The antibody Fv studied here covers a mixed surface on a cyclophilin-like domain-containing protein from Candidatus Lokiarchaeota: a hydrophobic patch around a short helix, beside loops rich in acidic residues and tyrosines. All structures and binding outcomes below are computed predictions, with no measurements behind them.

Target: MLEVIKIKRVNFDISLPIKGMQKGKKYKVELNDDATFLEALAMVDKQELENPQGSLFPINEGYIHNYLQLFVNLEDNYIYDDVGIYAYGPDENGLMRKFNPIRDNVEFNVYPDSVIQLQPDVGC

Starting antibody: VH: QVQLVQSGAEVKKPGASVKVSCKASGYTFTSYWIHWVRQAPGQGLEWMGWINPKDGITNYAQKVQGRVTMTADTSTSTAYMDLRSLRSDDTAVYYCARLSVRRNGSVWGQGTTVTVSS VL: DIVMTQTPLSLSVTPGQPASISCKSSQSLVTLTGAIRLYWYLQKPGQPPQLLIYERSKRYSGVPDRFSGSGSGTDFTLKISRVEAEDVGIYYCMQDLLGTYTFGQGTKVEIK

Co-folded model of the target and the binder:
């Protein structure tokens, strides 16, 4: 018997202070419906590494390795305090609303069709 | 009451191996990495590596790469560090630790003295 | 590997006076997102190390506010505003950039 695997789409808008990233780069990822933020961001890393026009992850340049390492403490499963994360998604009526990411547990669920913005928190 | 309790002191000859155990209690063992850190007599701390008990992935310090194996037994909530081809400069206190920075995250075992002498 | 160099290696402090410990890394510990991969530990006599400061300046749970961390790039400082008898021990800086971990040599703090 074939199990039906439900898929969701999640959108990312990621800004970094490097060439081509200051205004943000957009990603669309398709995931299992139960996929977490961590799994969604890992899929963004995979797409960027496999980019046929060349990856934005320059090896050893500025010590950028991938988005997971830049935004997430993988040992403690938290989003670094100096990272801005903002999340928006449709409610049951289709209206976009802000929802609060769980910064202290990156395995939180993400809404289908949500938009997750990640950036350095330069507010100081 | 999060605890890491280590096995007892060991005396070994050069060329032998030692396996130190680290039993975790009071938390979900698979949710935290386990680090191994050693301290030679009168010396500073030296990181040896970590293991993620959830998937068994490890990362070893270059100095001990090839001589160390870190394992985790999730059924007993016990981490192990196996150091082979012992030399006299491996004489140290060996600690297992959670190096997490969140609430109740930073926890160190009591240390295991390993003495390597002929 | 990232080398962590502490100065001084030993420090004698009159009780109630400030203390300052320097840690220098061989490369920047600040990522493109501004995350800072620097930590401070205290090892009291006869005890395992305990975490004091993470991410340069954040105090770990239960750490008194007389401990503060600062710095940027490759140069970092731990300050104790008023040294107390319980602060005696060896202080280590540590980095976890790139998934590997390196401690400084340690700074022994004593009460004179």
């Amino acid at each position: 018997m074939l199990e039906v695997i439900k898929i969701k789409r999640v959108n990312f808008d990621i800004s970094l202070p490097i060439k081509g990233m200051q205004k943000g780069k957009k990603y669309k990822v398709e995931l299992n419906d139960d996929a977490t933020f961590l799994e969604a961001l890992a899929m963004v890393d995979k797409q960027e590494l496999e980019n046929p026009q060349g990856s934005l992850f320059p090896i050893n340049e500025g010590y950028i390795h991938n988005y997971l390492q830049l935004f997430v403490n993988l040992e403690d499963n938290y989003i670094y305090d100096d990272v801005g994360i903002y999340a928006y998604g449709p409610d049951e009526n289709g209206l976009m609303r802000k929802f609060n990411p769980i910064r202290d547990n990156v395995e939180f669920n993400v809404y289908p069709d949500s938009v997750i913005q990640l950036q350095p928190d330069v507010g100081c | 009451q999060v605890q890491l309790v280590q096995s007892g002191a060991e005396v070994k000859k050069p060329g032998a191996s030692v396996k130190v155990s680290c039993k975790a209690s009071g938390y979900t063992f698979t949710s935290y990495w386990i680090h191994w850190v050693r301290q030679a007599p009168g010396q500073g701390l030296e990181w040896m590596g970590w293991i993620n008990p959830k998937d068994g992935i490890t990362n070893y310090a270059q100095k001990v790469q090839g001589r160390v194996t870190m394992t985790a037994d999730t059924s007993t909530s016990t981490a192990y560090m196996d150091l082979r081809s012992l030399r006299s400069d491996d004489t140290a206190v060996y600690y297992c630790a959670r190096l997490s920075v969140r609430r109740n995250g930073s926890v160190w075992g009591q240390g295991t003295t390993v003495t390597v002498s002929s | 590997d990232i080398v962590m160099t502490q100065t001084p290696l030993s420090l004698s402090v009159t009780p109630g006076q400030p203390a300052s410990i320097s840690c220098k890394s061989s490369q920047s510990l600040v990522t493109l997102t501004g995350a800072i991969r620097l930590y401070w530990y205290l090892q009291k006599p006869g005890q395992p190390p305990q975490l004091l400061i993470y991410e340069r300046s954040k105090r770990y749970s239960g750490v008194p506010d007389r401990f503060s961390g600062s710095g940027s790039g490759t140069d970092f400082t731990l300050k104790i505003s008023r040294v107390e008898a319980e602060d005696v021990g060896i202080y280590y800086c540590m980095q976890d950039l790139l998934g590997t971990y390196t401690f400084g040599q340690g700074t022994k703090v004593e009460i004179k």

Numbering is sequential along each chain. Antibody residues are marked heavy or light, and unmarked residues belong to the target. Each design is built on and compared with the current lead, initially the starting antibody.

## Design 1

Heavy V101, in CDR-H3, rests against Y78 and makes a backbone hydrogen bond to D76. What does heavy V101T do?

Result: A large predicted loss, with no reliable pose. A hydroxyl may be poorly accommodated here, but the contacts do not explain so large an effect.

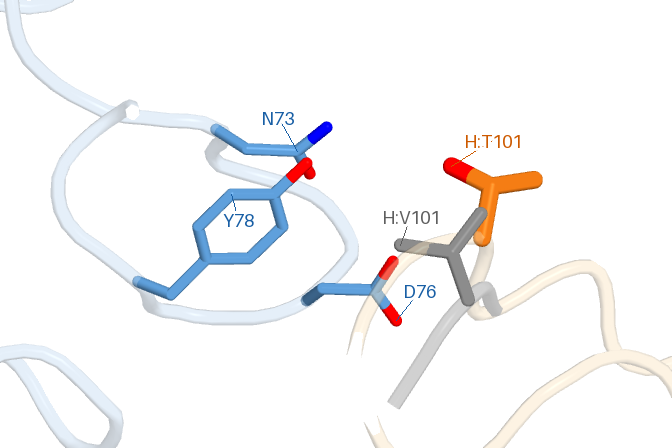
Heavy V101T overlaid on the earlier pose near N73, D76 and Y78, with the old side chain gray, the new one orange and target residues blue. In every panel, a dashed line is a polar contact in that particular model; a bond that most other predictions lack is treated as absent in the text.

## Design 2

Heavy R102 touches D76 and Y78 and pairs with D104. Light G34 grazes D82, light A35 meets Y80, and light K58 pairs with D81. How does heavy R102Y with light G34H/A35R/K58Y fare?

Result: It is predicted to weaken binding, and its placement is uncertain. Removing salt bridges may contribute.

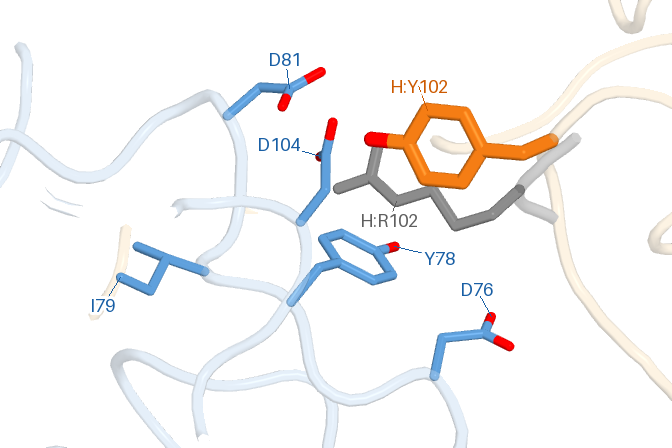
Heavy R102Y overlaid on the earlier pose near D76, Y78 and D104.

## Design 3

Light T33 touches L70 and F71, hydrogen-bonding to the L70 backbone, while light R37 and light E55 hydrogen-bond to Y80 and Y78, respectively. What if light T33A/R37S/E55G joins heavy R102S, at the D104 salt bridge?

Result: The set is expected to hurt badly. No dependable pose emerges, perhaps because the shorter side chains cannot reach their former partners.

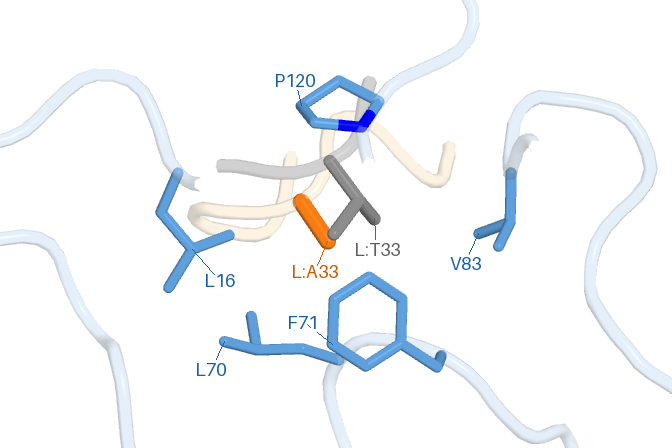
Light T33A overlaid on the earlier pose near L70, F71 and V83.

## Design 4

Heavy W33 lies against L74 and E75, heavy S100 and heavy V101 hydrogen-bond to D76, and light T33 meets the helix. What follows from heavy W33R/S100N/V101H with light T33W?

Result: Predicted binding falls sharply, leaving the pose in doubt. Crowding is plausible, though no single mutation can be blamed.

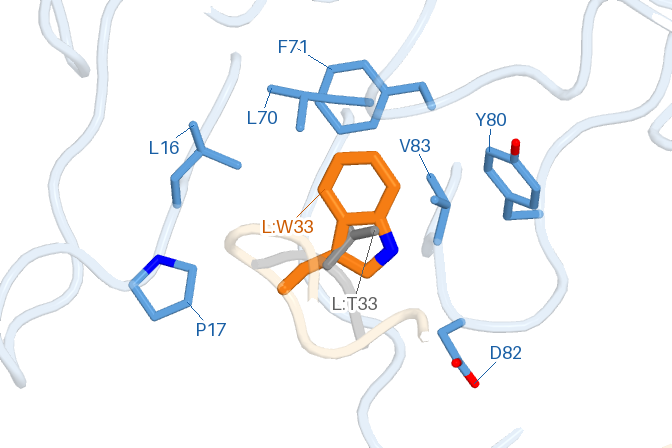
Light T33W near L16, L70, F71 and V83.

## Design 5

Light G99, in CDR-L3, has no lasting contact with the target. Does light G99L matter?

Result: It is predicted to strengthen binding and becomes the current lead. Light L99 packs against Q69, and the pose shifts so that light L97 reaches I64 while light K58 loses its packing against D81. The added nonpolar contact probably outweighs that loss.

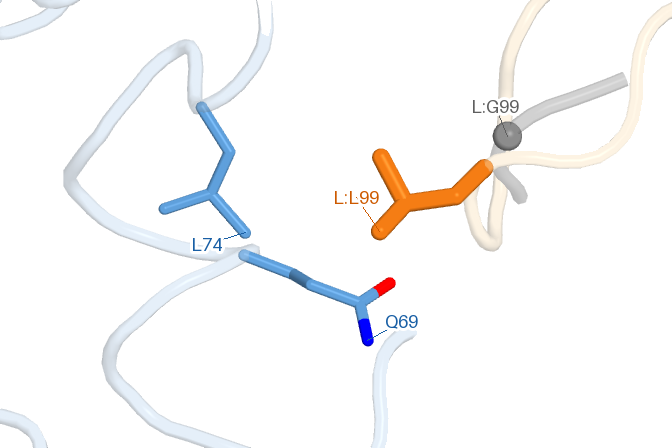
Light G99L near Q69 and L74.

## Design 6

Heavy R102 now touches Y78 and D104, and light A35 touches Y80. Light Q27 hydrogen-bonds to the G62 backbone, and light E55 to Y78, close to the like charges of D81 and D82. What about heavy R102I with light Q27Y/A35K/E55M?

Result: A steep predicted loss, without a trustworthy pose. Lost polar contacts may cost more than easing the repulsion returns.

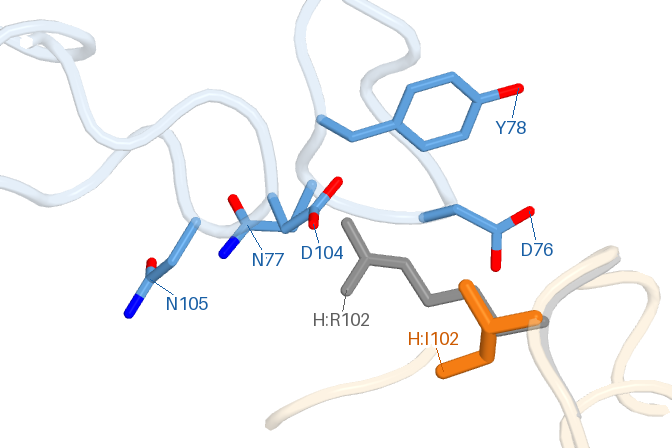
Heavy R102I overlaid on the earlier pose near D76, Y78 and D104.

## Design 7

Light T33, in CDR-L1, sits among L70, F71 and V83. How does light T33V compare?

Result: A predicted gain, carried into the current lead. Valine touches the same residues, and replacing a hydroxyl with a methyl likely suits these hydrophobic neighbors while adding little bulk.

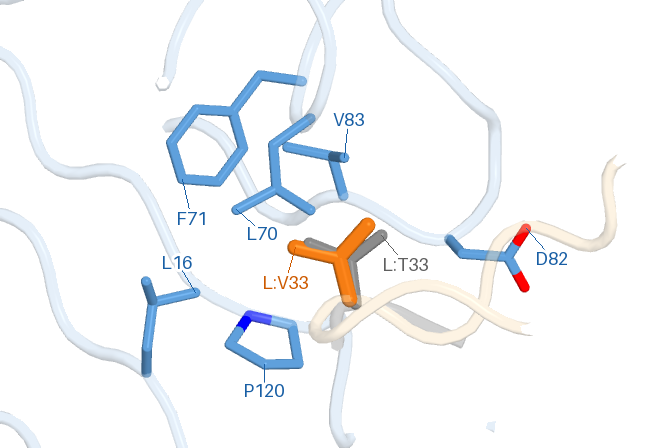
Light T33V near L70, F71, V83 and P120.

## Design 8

Heavy V101 bonds to D76 through its backbone, and heavy R102 contacts D76, Y78 and D104. Light L97 touches I64, and light L98 both Y63 and I64. What comes of heavy V101L/R102T with light L97W/L98Q?

Result: Binding is predicted to weaken greatly. In a shifted pose, the backbone bond survives and light W97 meets Q69, but heavy T102 and light Q98 only skim the target. The lost salt bridge and leucine packing are likely contributors.

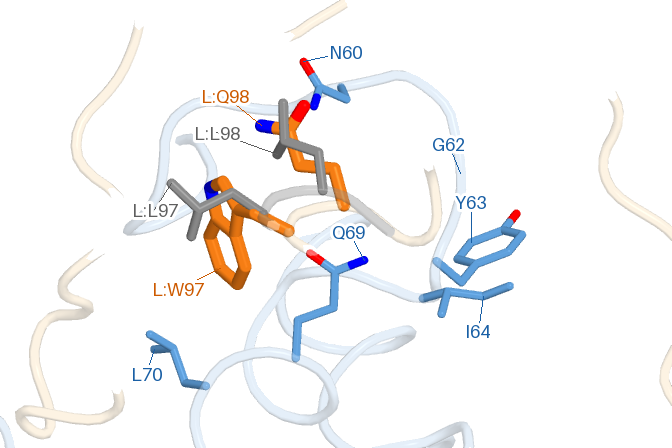
Light L97W/L98Q near Y63, I64 and Q69.

## Design 9

Heavy K54 pairs with E107, heavy L99 brushes E75, light V33 occupies the hydrophobic patch, and light R37 hydrogen-bonds to Y80. How does heavy K54R/L99K with light V33Y/R37W perform?

Result: It is expected to hurt severely, and no clear pose emerges. The aromatic rings may crowd CDR-L1 against the target.

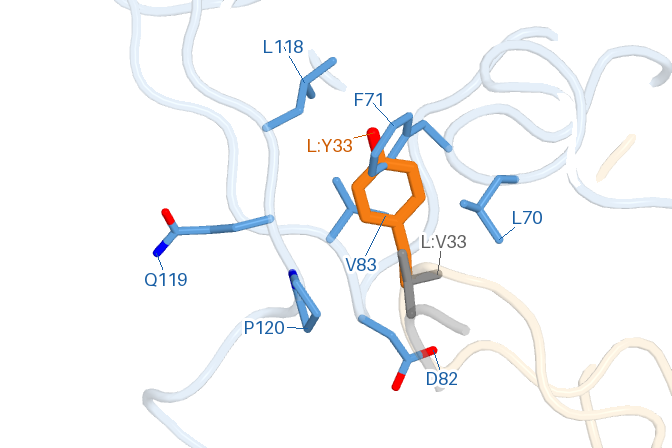
Light V33Y overlaid on the earlier pose near L70, F71 and V83.

## Design 10

Light T31 rests on I64 and light A35 on Y80, while heavy L99 grazes E75 and light Y39 grazes N73. What is the effect of heavy L99Y with light T31R/A35G/Y39R?

Result: A large predicted loss, with the placement unresolved. Putting a charge beside nonpolar I64 is one possible cause.

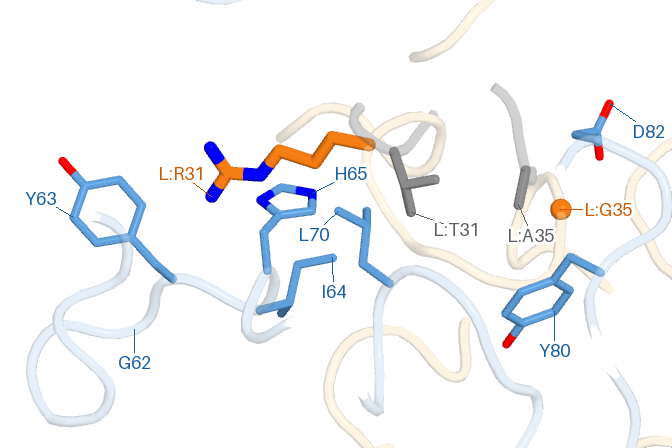
Light T31R/A35G overlaid on the earlier pose near I64 and Y80.

## Design 11

Heavy S100 hydrogen-bonds to D76. What happens with heavy S100G alone?

Result: Predicted binding drops steeply. Glycine hardly reaches E75 or D76. Hydrogen bonds appear from the heavy L99 backbone to E75 and from light R37 to the Q69 backbone, and light E55 moves clear of D81, yet these do not compensate. Serine probably anchors D76, and glycine may also loosen the loop.

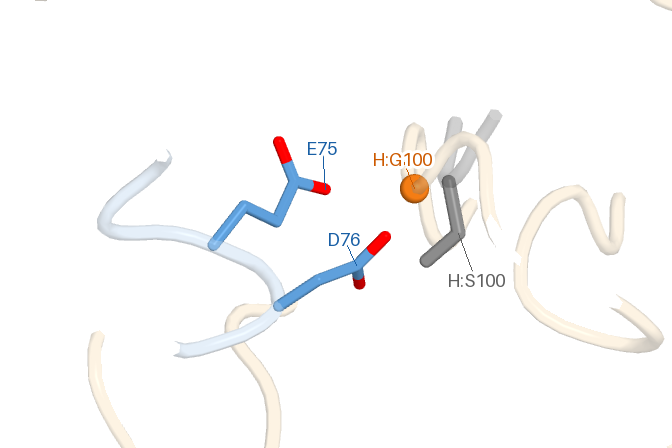
Heavy S100G near E75 and D76.

## Design 12

Light V33 nestles against L70, F71 and V83. What does light V33Y do by itself?

Result: It is predicted to weaken binding greatly. Tyrosine keeps those neighbors, adds L16, P17, Q119 and P120, and hydrogen-bonds to the S15 backbone, while light L32 gains F57. The extra contacts do not explain the loss, but the ring may be too large or polar to fit comfortably.

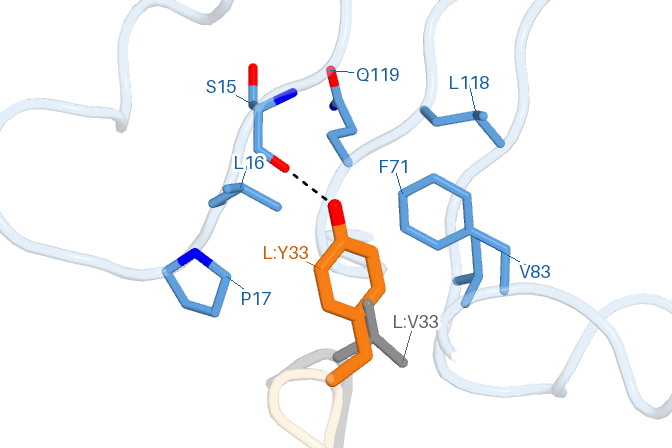
Light V33Y near S15, L16, P17, F71 and V83.

## Design 13

Heavy R102 contacts D76, Y78 and D104, light A35 and light R37 meet Y80, and light L97 meets I64. Where does heavy R102V with light A35T/R37L/L97Y land?

Result: A major predicted loss. The pose shifts, and of the new residues only light L37 even brushes the target, at H65. Light L32 also leaves I18 and light V33 leaves L70, suggesting that the replaced residues together help position the antibody.

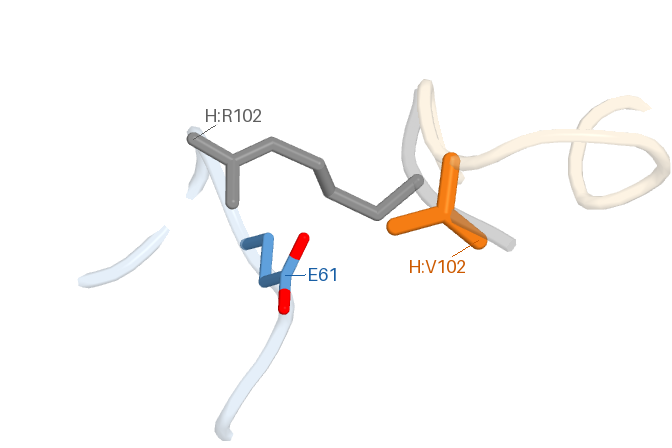
Heavy R102V near E61, with the old binder overlaid on the new pose.

## Design 14

Heavy V101 makes its backbone bond to D76, light A35 touches Y80, light Y39 grazes N73, and light K58 pairs with D81. What does heavy V101K with light A35N/Y39Q/K58V bring?

Result: It is expected to help and becomes the current lead. Heavy K101 keeps the backbone bond and adds a salt bridge to E75. Light N35 touches Y80 and hydrogen-bonds to D82, while light Q39 and light V58 make no persistent contact. The new bonds plausibly outweigh the lost salt bridge, though individual contributions cannot be separated.

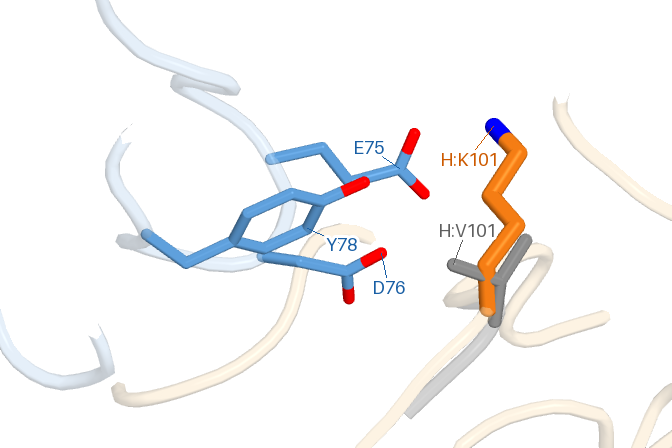
Heavy V101K near E75, D76 and Y78.

## What the target wants

Design 14 is the best overall, a large predicted gain over the start. It carries heavy V101K and light T33V/A35N/Y39Q/K58V/G99L.

Sequence: VH: QVQLVQSGAEVKKPGASVKVSCKASGYTFTSYWIHWVRQAPGQGLEWMGWINPKDGITNYAQKVQGRVTMTADTSTSTAYMDLRSLRSDDTAVYYCARLSKRRNGSVWGQGTTVTVSS VL: DIVMTQTPLSLSVTPGQPASISCKSSQSLVTLVGNIRLQWYLQKPGQPPQLLIYERSVRYSGVPDRFSGSGSGTDFTLKISRVEAEDVGIYYCMQDLLLTYTFGQGTKVEIK

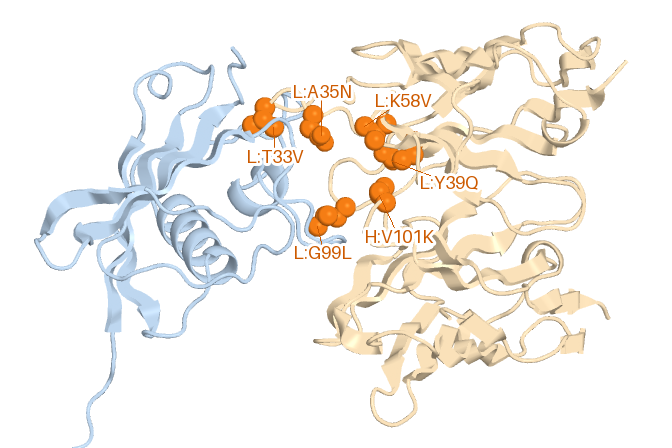
The final complex, with the target pale blue, the binder pale orange and side chains that differ from the start as orange spheres.

Around the helix, the predictions favor aliphatic side chains of modest size. Light V33 against L70, F71 and V83, and light L99 against Q69, each have support from a single mutation. Light L32, light L97 and light L98 extend the modelled packing to I18 and I64.

Along the acidic loops, they favor hydrogen-bond donors and positive charges. The clearest case is heavy S100 at D76, while heavy K101 at E75 and light N35 at D82 have support only within a group. Heavy W33, heavy H35 and light Y101 also contact E75, heavy K54 pairs with E107, and light R37 lies on Y80. Heavy R102 ends up against Y78 and paired with D81, and every design replacing it is a predicted loss, though always alongside other mutations.

The predictions argue against glycine at heavy 100, threonine at heavy 101 and tyrosine at light 33, where a good fit appears to matter more than added contacts.